# Design review of a minibinder against an Xcc1710-like domain

The target was a bacterial Xcc1710-like domain-containing protein.

Target sequence: MLHQQSTPNVNTIRAIEPGRIKINDQFYDNSLLVTAEIIDNNWIVNKPEELTVEIIEELLNHQPEIIIIGSGLKHHFLDPMLTLTATQQGIGIEIMTTEAACHTYNILIGEDRDVLAALII

Starting minibinder: NRLKELLKEERAKAALYFASSIQQNIKYYYKEKGPDDPEMKLRIAKSELKTAERVAKAIKKAAKEYGDEELKEVAEEILKEVIEELIDFFLSQ

Computed backbone of the complex, before any changes:
């Protein structure tokens, strides 16, 4: 008999401070990826200008419903050509300040949406 | 109580930030820097509408759960504005 039971804790952003973000009980001061299940604090993107098609494709490997990119302290427009692969897969992708991204992520995760936040710190 | 007030503020901030961001992104894509290919423009437009719908629906559901009628109306206006801008763009072609 196969029985799969889990009640995973969803990763929730608890504080946003200059230069760091608290997720659950821990602060992170590097750019990171966060989903309900995963925190990847080895994300090497430090500026929105560093975003490339290859980097976006790495985010898409997580197969979320929606990707929210936090661009840091200032809003930055995403080159529409970077969004084409996400669009072809039916995955939403938006860029906003990191503070906005954190708040948007929390609403989406709270409504049980499959969201990936890629947060430049 | 104070915790309830802070949660309301967080949700209001999220709605305002998202509304501002998606409005700016749509205007940028369609008025300034979108691709030249009409089929690709349509594909990007459909994706933006779907994303706005997903987020607006989540914000509206949270607003209803916590009784925040103003936030509910903001979520509905986000979707309406996105639809109107997309229609405007295609009618002006």
């Amino acid at each position: 008999m196969l029985h799969q039971q889990s009640t995973p804790n969803v990763n929730t952003i608890r504080a946003i401070e200059p230069g760091r973000i608290k997720i659950n009980d821990q602060f992170y001061d590097n750019s990171l990826l966060v989903t309900a299940e995963i925190i990847d604090n080895n994300w090497i993107v430090n500026k929105p200008e560093e975003l490339t098609v290859e980097i976006i494709e790495e985010l898409l490997n997580h197969q979320p419903e929606i990707i929210i990119i936090g661009s840091g302290l200032k809003h930055h427009f995403l080159d529409p050509m970077l969004t084409l692969t996400a669009t072809q897969q039916g995955i939403g992708i938006e860029i906003m300040t990191t503070e906005a991204a954190c708040h948007t992520y929390n609403i989406l995760i709270g409504e049980d949406r499959d969201v990936l936040a890629a947060l430049i710190i | 109580n104070r915790l309830k007030e802070l949660l309301k503020e967080e949700r209001a901030k999220a709605a305002l930030y998202f509304a501002s961001s998606i409005q700016q992104n749509i205007k940028y894509y369609y008025k300034e820097k979108g691709p030249d290919d009409p089929e690709m423009k349509l594909r990007i437009a459909k994706s933006e509408l779907k994303t706005a719908e997903r987020v607006a629906k989540a914000i509206k559901k949270a607003a209803k759960e916590y009784g925040d009628e103003e936030l509910k109306e903001v979520a509905e206006e986000i979707l309406k504005e996105v639809i109107e801008e997309l229609i405007d763009f295609f009618l002006s072609q």

All structures and outcomes here are computed predictions, unconfirmed by experiment.

## Helices 1 and 2 along the target's strands

The first candidate carried T51G/R54K. On binder helix 2, T51 lay against target I66, G92 and E94, while R54 hydrogen-bonded to the backbone of target E65 and G90. It came out far behind the starting design in the prediction and could not be placed reliably. Glycine may have removed packing and loosened the helix, though the lysine could also have contributed.

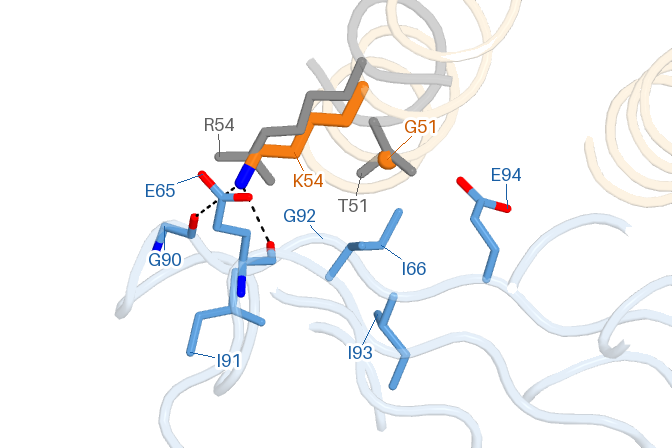
T51G/R54K near target E65, I66, G90 and E94, with old side chains gray, new ones orange and target residues blue. Each close-up shows one of several predicted models, with close polar atoms joined by dashes; the text follows the consensus of the predictions, so the two can differ.

A14E/F18M changed helix 1, where A14 met target H103 and I107, and F18 met target M96. The calculation strongly disfavored the pair and gave no dependable binding geometry. A charged side chain may fit poorly in the space alanine occupied.

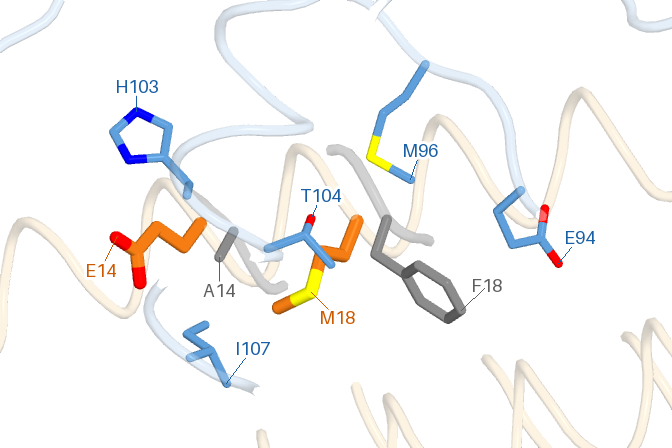
A14E/F18M beside target M96, H103 and I107.

In Q24E/S47D, acids replaced a helix 1 contact with target F77 and a helix 2 contact with target T87. The modelled interface deteriorated sharply, and the binder's position became uncertain. One possible cause was the cost of stripping water from carboxylates with no positive partner.

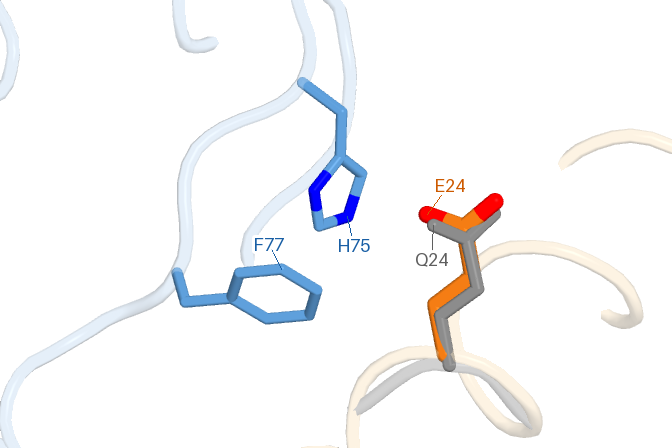
Q24E beside target H75 and F77.

S47N/R54I replaced the serine against target T87 and the arginine bonded to the backbone of target E65 and G90. This candidate came out far ahead in the prediction and became the best design so far. N47 kept the T87 contact and hydrogen-bonded to the backbone of target I93, I54 rested against target E65 and I66, and binder K50 took up a backbone bond to G90. Asparagine's reach to the strand and isoleucine's nonpolar packing could both have helped.

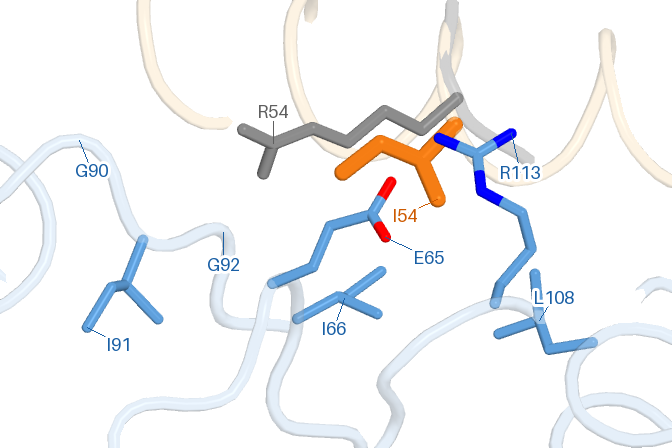
R54I among target E65, I66, G90 and R113.

## The target's H103–E111 helix and neighboring strands

A14H/Y28W/V55Q was built on that design, in which A14 touched target H103 and I107, Y28 touched target F77, and V55 touched target L108. The set was predicted to destabilize the complex greatly. H14 hydrogen-bonded to target T104 and W28 reached target P80, but Q55 traded L108 for T104, and binder F18 lost target M96. The larger side chains may have pushed helix 1 out of its seat.

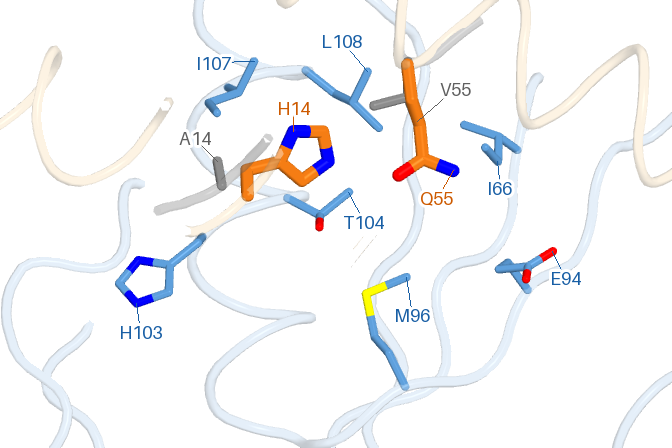
A14H/V55Q facing target H103, T104, I107 and L108.

Q24L/Y28L/A58D altered residues then touching target H75, F77 and the L108/E111 pair, respectively. The calculation disfavored it relative to the best design so far. Both leucines kept the old contacts and D58 formed a salt bridge with target R113, while binder K50 lost packing against target G90 and I91. The bridge may not have repaid placing an acid beside L108 and E111.

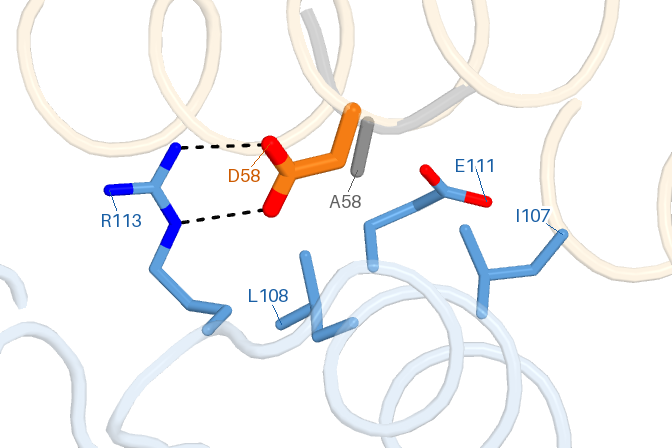
A58D beside target L108, E111 and R113.

I54R/K61E restored arginine where I54 met target E65 and I66, and reversed the charge of a lysine salt-bridged to target E111. The candidate fell far behind in the prediction. R54 regained its backbone bonds, and E61 paired with target R113 but sat close to E111. Repulsion there, loss of the isoleucine, or both could explain the result.

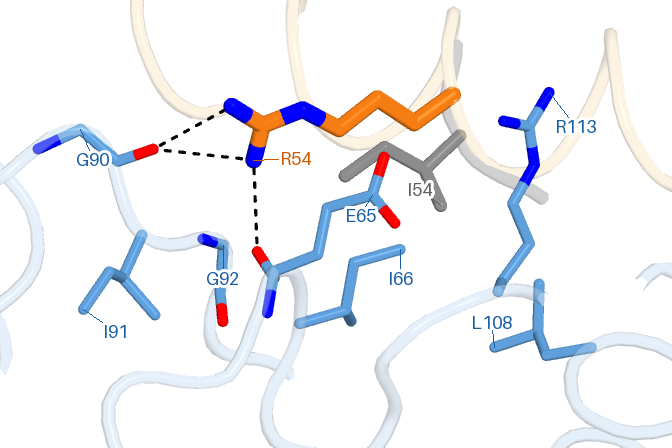
I54R near target E65, I66 and G90.

T51N/K57E came next. T51 lay against target I66, G92, I93 and E94, whereas K57 only grazed target R113. The modelled interface improved, and both mutations were carried forward. N51 hydrogen-bonded to the I93 backbone and to E94, while E57 remained peripheral. An amide suited to the strand's polar groups is the likelier explanation, although it was not tested alone.

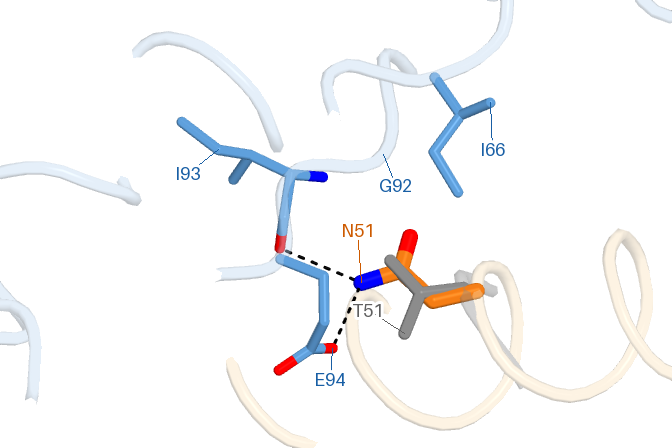
T51N against target I66, G92, I93 and E94.

R11K/A14L changed two helix 1 residues touching target I107, with A14 also against target H103. It was strongly disfavored by the calculation. K11 kept its contact and L14 added target T104, but binder K13 lost H103 and binder Y17 lost target E99. As with glutamate and histidine, the result suggested little room at position 14.

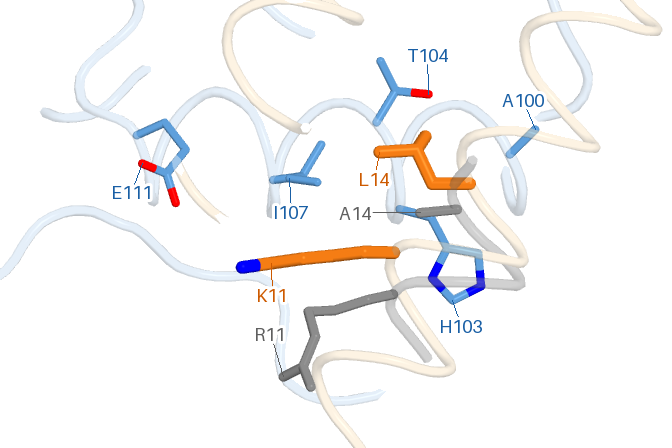
R11K/A14L alongside target H103, T104 and I107.

E10Y/Q24T/I54E replaced a glancing contact with target H103, a contact with target F77, and the isoleucine against target E65, I66 and R113. The prediction put it far behind, with no trustworthy placement. E54 may have been repelled by target E65, but no contacts were available to check this.

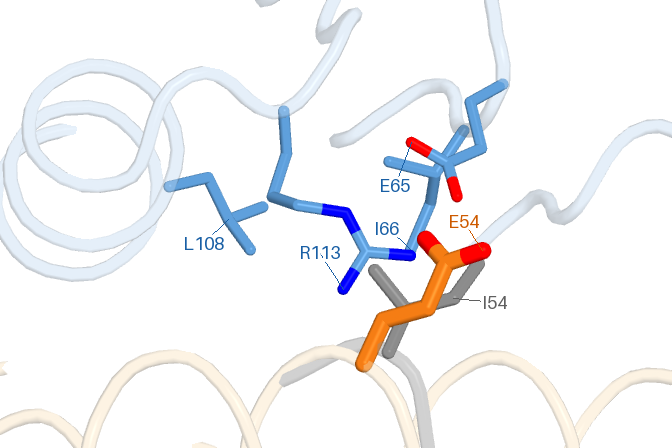
I54E laid onto the earlier design's pose, near target E65, I66, L108 and R113.

## The target's H75–T87 stretch and the adjoining strand surface

In N25S/Y29K/K33A, the replaced asparagine had hydrogen-bonded to target H75, E94 and the I95 backbone. Y29 had rested on target P80, which K33 only brushed. The modelled interface deteriorated greatly. S25 scarcely reached E94, K29 stayed on P80, and A33 had no persistent contact. Serine was probably too short to sustain the asparagine's network.

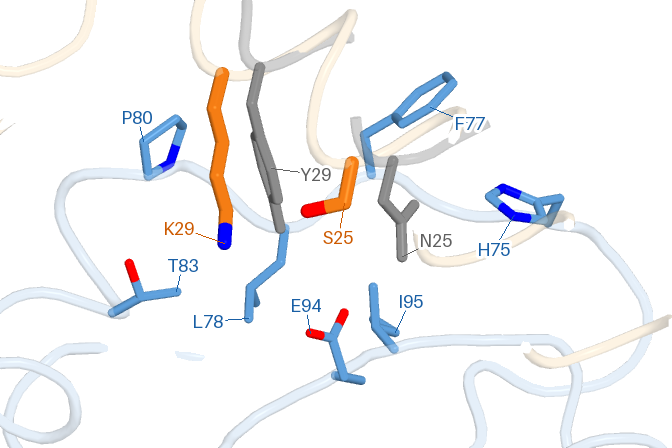
N25S/Y29K near target H75, P80, E94 and I95.

N25P/Y29F changed the same hydrogen-bonding asparagine and the tyrosine on target P80. A large destabilization of the complex was predicted. F29 retained P80, but P25 made only a faint contact with target F77. Proline can distort a helix, yet the loss it shared with serine, the amide's hydrogen bonds, offers the simpler explanation.

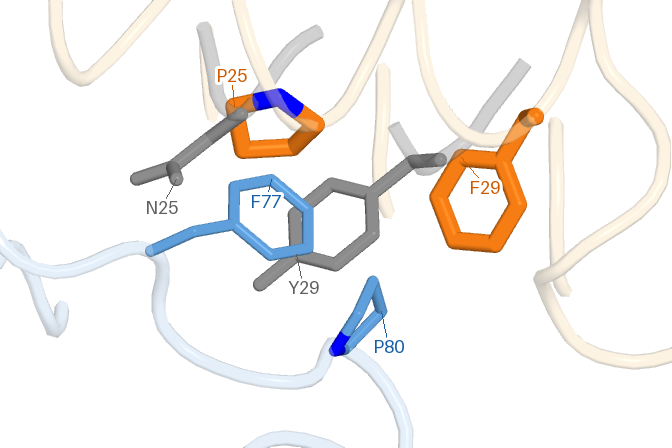
N25P/Y29F near target F77 and P80, with the old binder laid onto the new pose.

I54V/V55I exchanged neighboring helix 2 side chains: I54 touched target E65, I66 and R113, and V55 touched target L108. This candidate finished far behind in the prediction. V54 lost R113, while I55 added target I66 and T104. Shorter reach at 54 or crowding at 55 is plausible, but these modest changes hardly explain so large an effect.

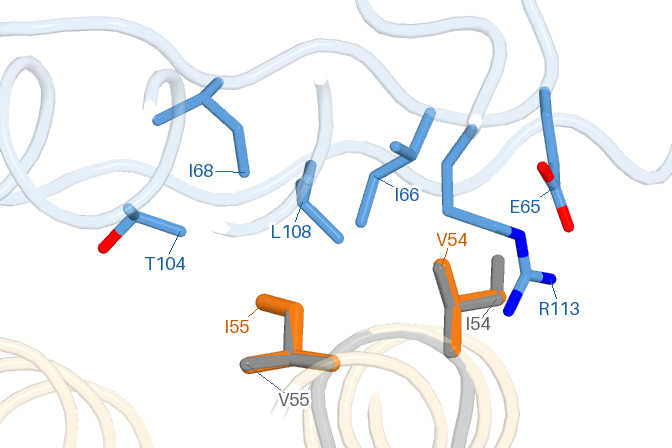
I54V/V55I among target E65, I66, T104, L108 and R113.

K33A/S92A removed the lysine that brushed target P80 and a helix 3 serine with no lasting target contact. The calculation favored the pair, and both were kept. Neither alanine made a substantial contact, but binder Y29 gained packing and a hydrogen bond with target T83. The benefit may have been indirect, through local repositioning or alanine's preference for helices.

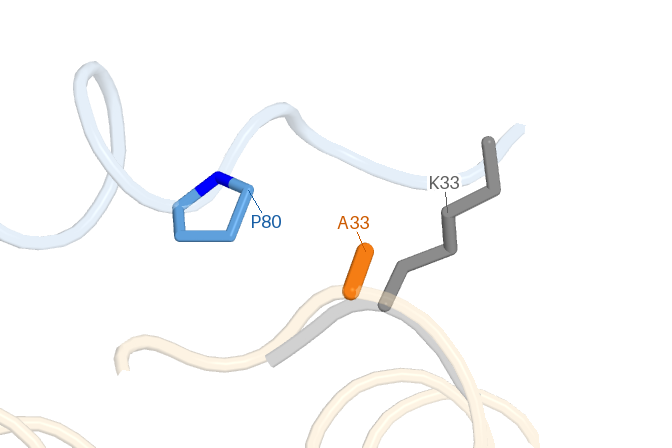
K33A beside target P80.

R43N/E65A followed. R43 touched target L84 and hydrogen-bonded to its backbone and to target T87, while binder E65 sat near the like-charged target E111. The modelled interface deteriorated. N43 kept the T87 bond but lost the backbone bond, binder I44 lost L84, and A65 made no lasting contact. A looser fit around L84 may have outweighed any relief of repulsion.

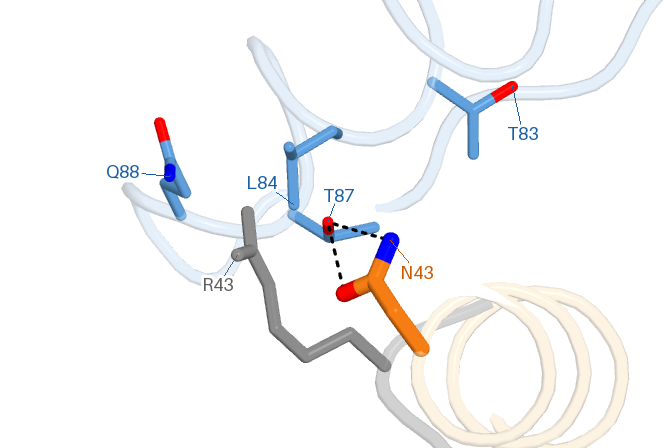
R43N facing target T83, L84, T87 and Q88.

## Target acids E94, E99 and E111, and the interface rim

Y17E/E48F/E65R changed three residues facing acids. Y17 hydrogen-bonded to target E99 and touched target A100 and H103, while binder E48 and E65 lay near target E94 and E111, respectively. The set was predicted to stabilize the complex and was carried forward. F48 lay against E94, R65 formed a salt bridge with E111, and E17 hydrogen-bonded to H103, although close to E99. Relief of repulsion at 48 and 65 plausibly helped, but the individual effects were not separated.

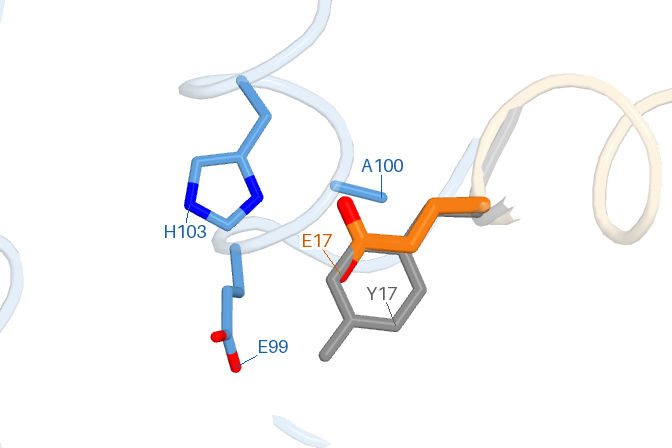
Y17E beside target E99, A100 and H103.

S21A/A62I altered contacts with target M96 and E111, respectively. It came out about level in the prediction and was not adopted. A21 kept M96 and I62 added target I107, but binder A14 lost I107 and binder I54 lost target I66. Gains and losses may have cancelled.

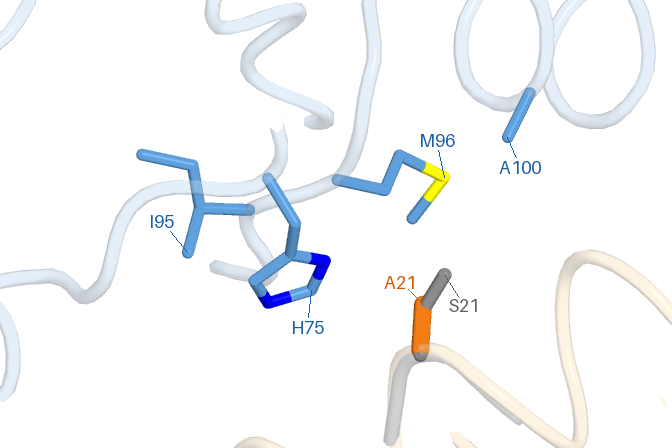
S21A near target H75, I95, M96 and A100.

K13Q/Y29D replaced a lysine that bridged to target E99 and touched H103, and a tyrosine engaging target L78, P80 and T83. The modelled interface fared about the same, and neither mutation was kept. Q13 only skimmed its partners, and D29 retained just P80. The contacts do not explain why these losses cost so little.

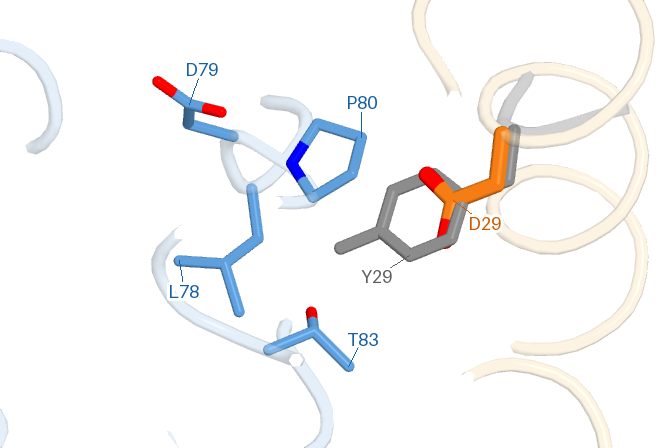
Y29D near target L78, D79, P80 and T83.

## The whole interface

The best design overall carried Y17E/K33A/S47N/E48F/T51N/R54I/K57E/E65R/S92A and came out far ahead of the start, with a confidently predicted interface.

Final minibinder: NRLKELLKEERAKAALEFASSIQQNIKYYYKEAGPDDPEMKLRIAKNFLKNAEIVAEAIKKAAKRYGDEELKEVAEEILKEVIEELIDFFLAQ

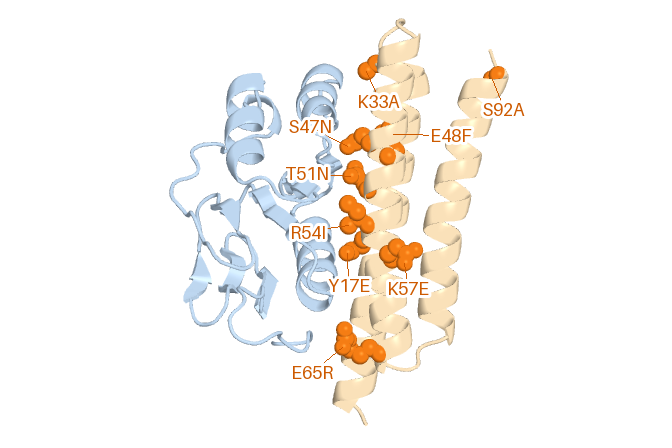
The final complex, with the target pale blue, the binder pale orange and side chains that differ from the start as orange spheres.

The predictions favor a binder that offers amides to the target's I93–I95 strand: N47 and N51 for the I93 backbone, and N25 for the I95 backbone, H75 and E94. Around them, they favor closely fitted nonpolar side chains, with binder A14 against target H103 and I107, F18 on target M96, I54 by target I66, and V55 on target L108. They also favor basic residues at binder 61 and 65 facing target E111, an uncharged residue such as F48 by target E94, and retaining R43 beside target L84. Binder positions 13, 21, 29 and 62 appeared more tolerant.

The calculation disfavored candidates that enlarged binder A14 or V55, replaced N25, put glycine at 51, moved away from isoleucine at 54, or introduced acids at 47, 58 or 61. An added contact or salt bridge did not guarantee a predicted gain. Because every candidate combined mutations, each of these single-position preferences remains an inference.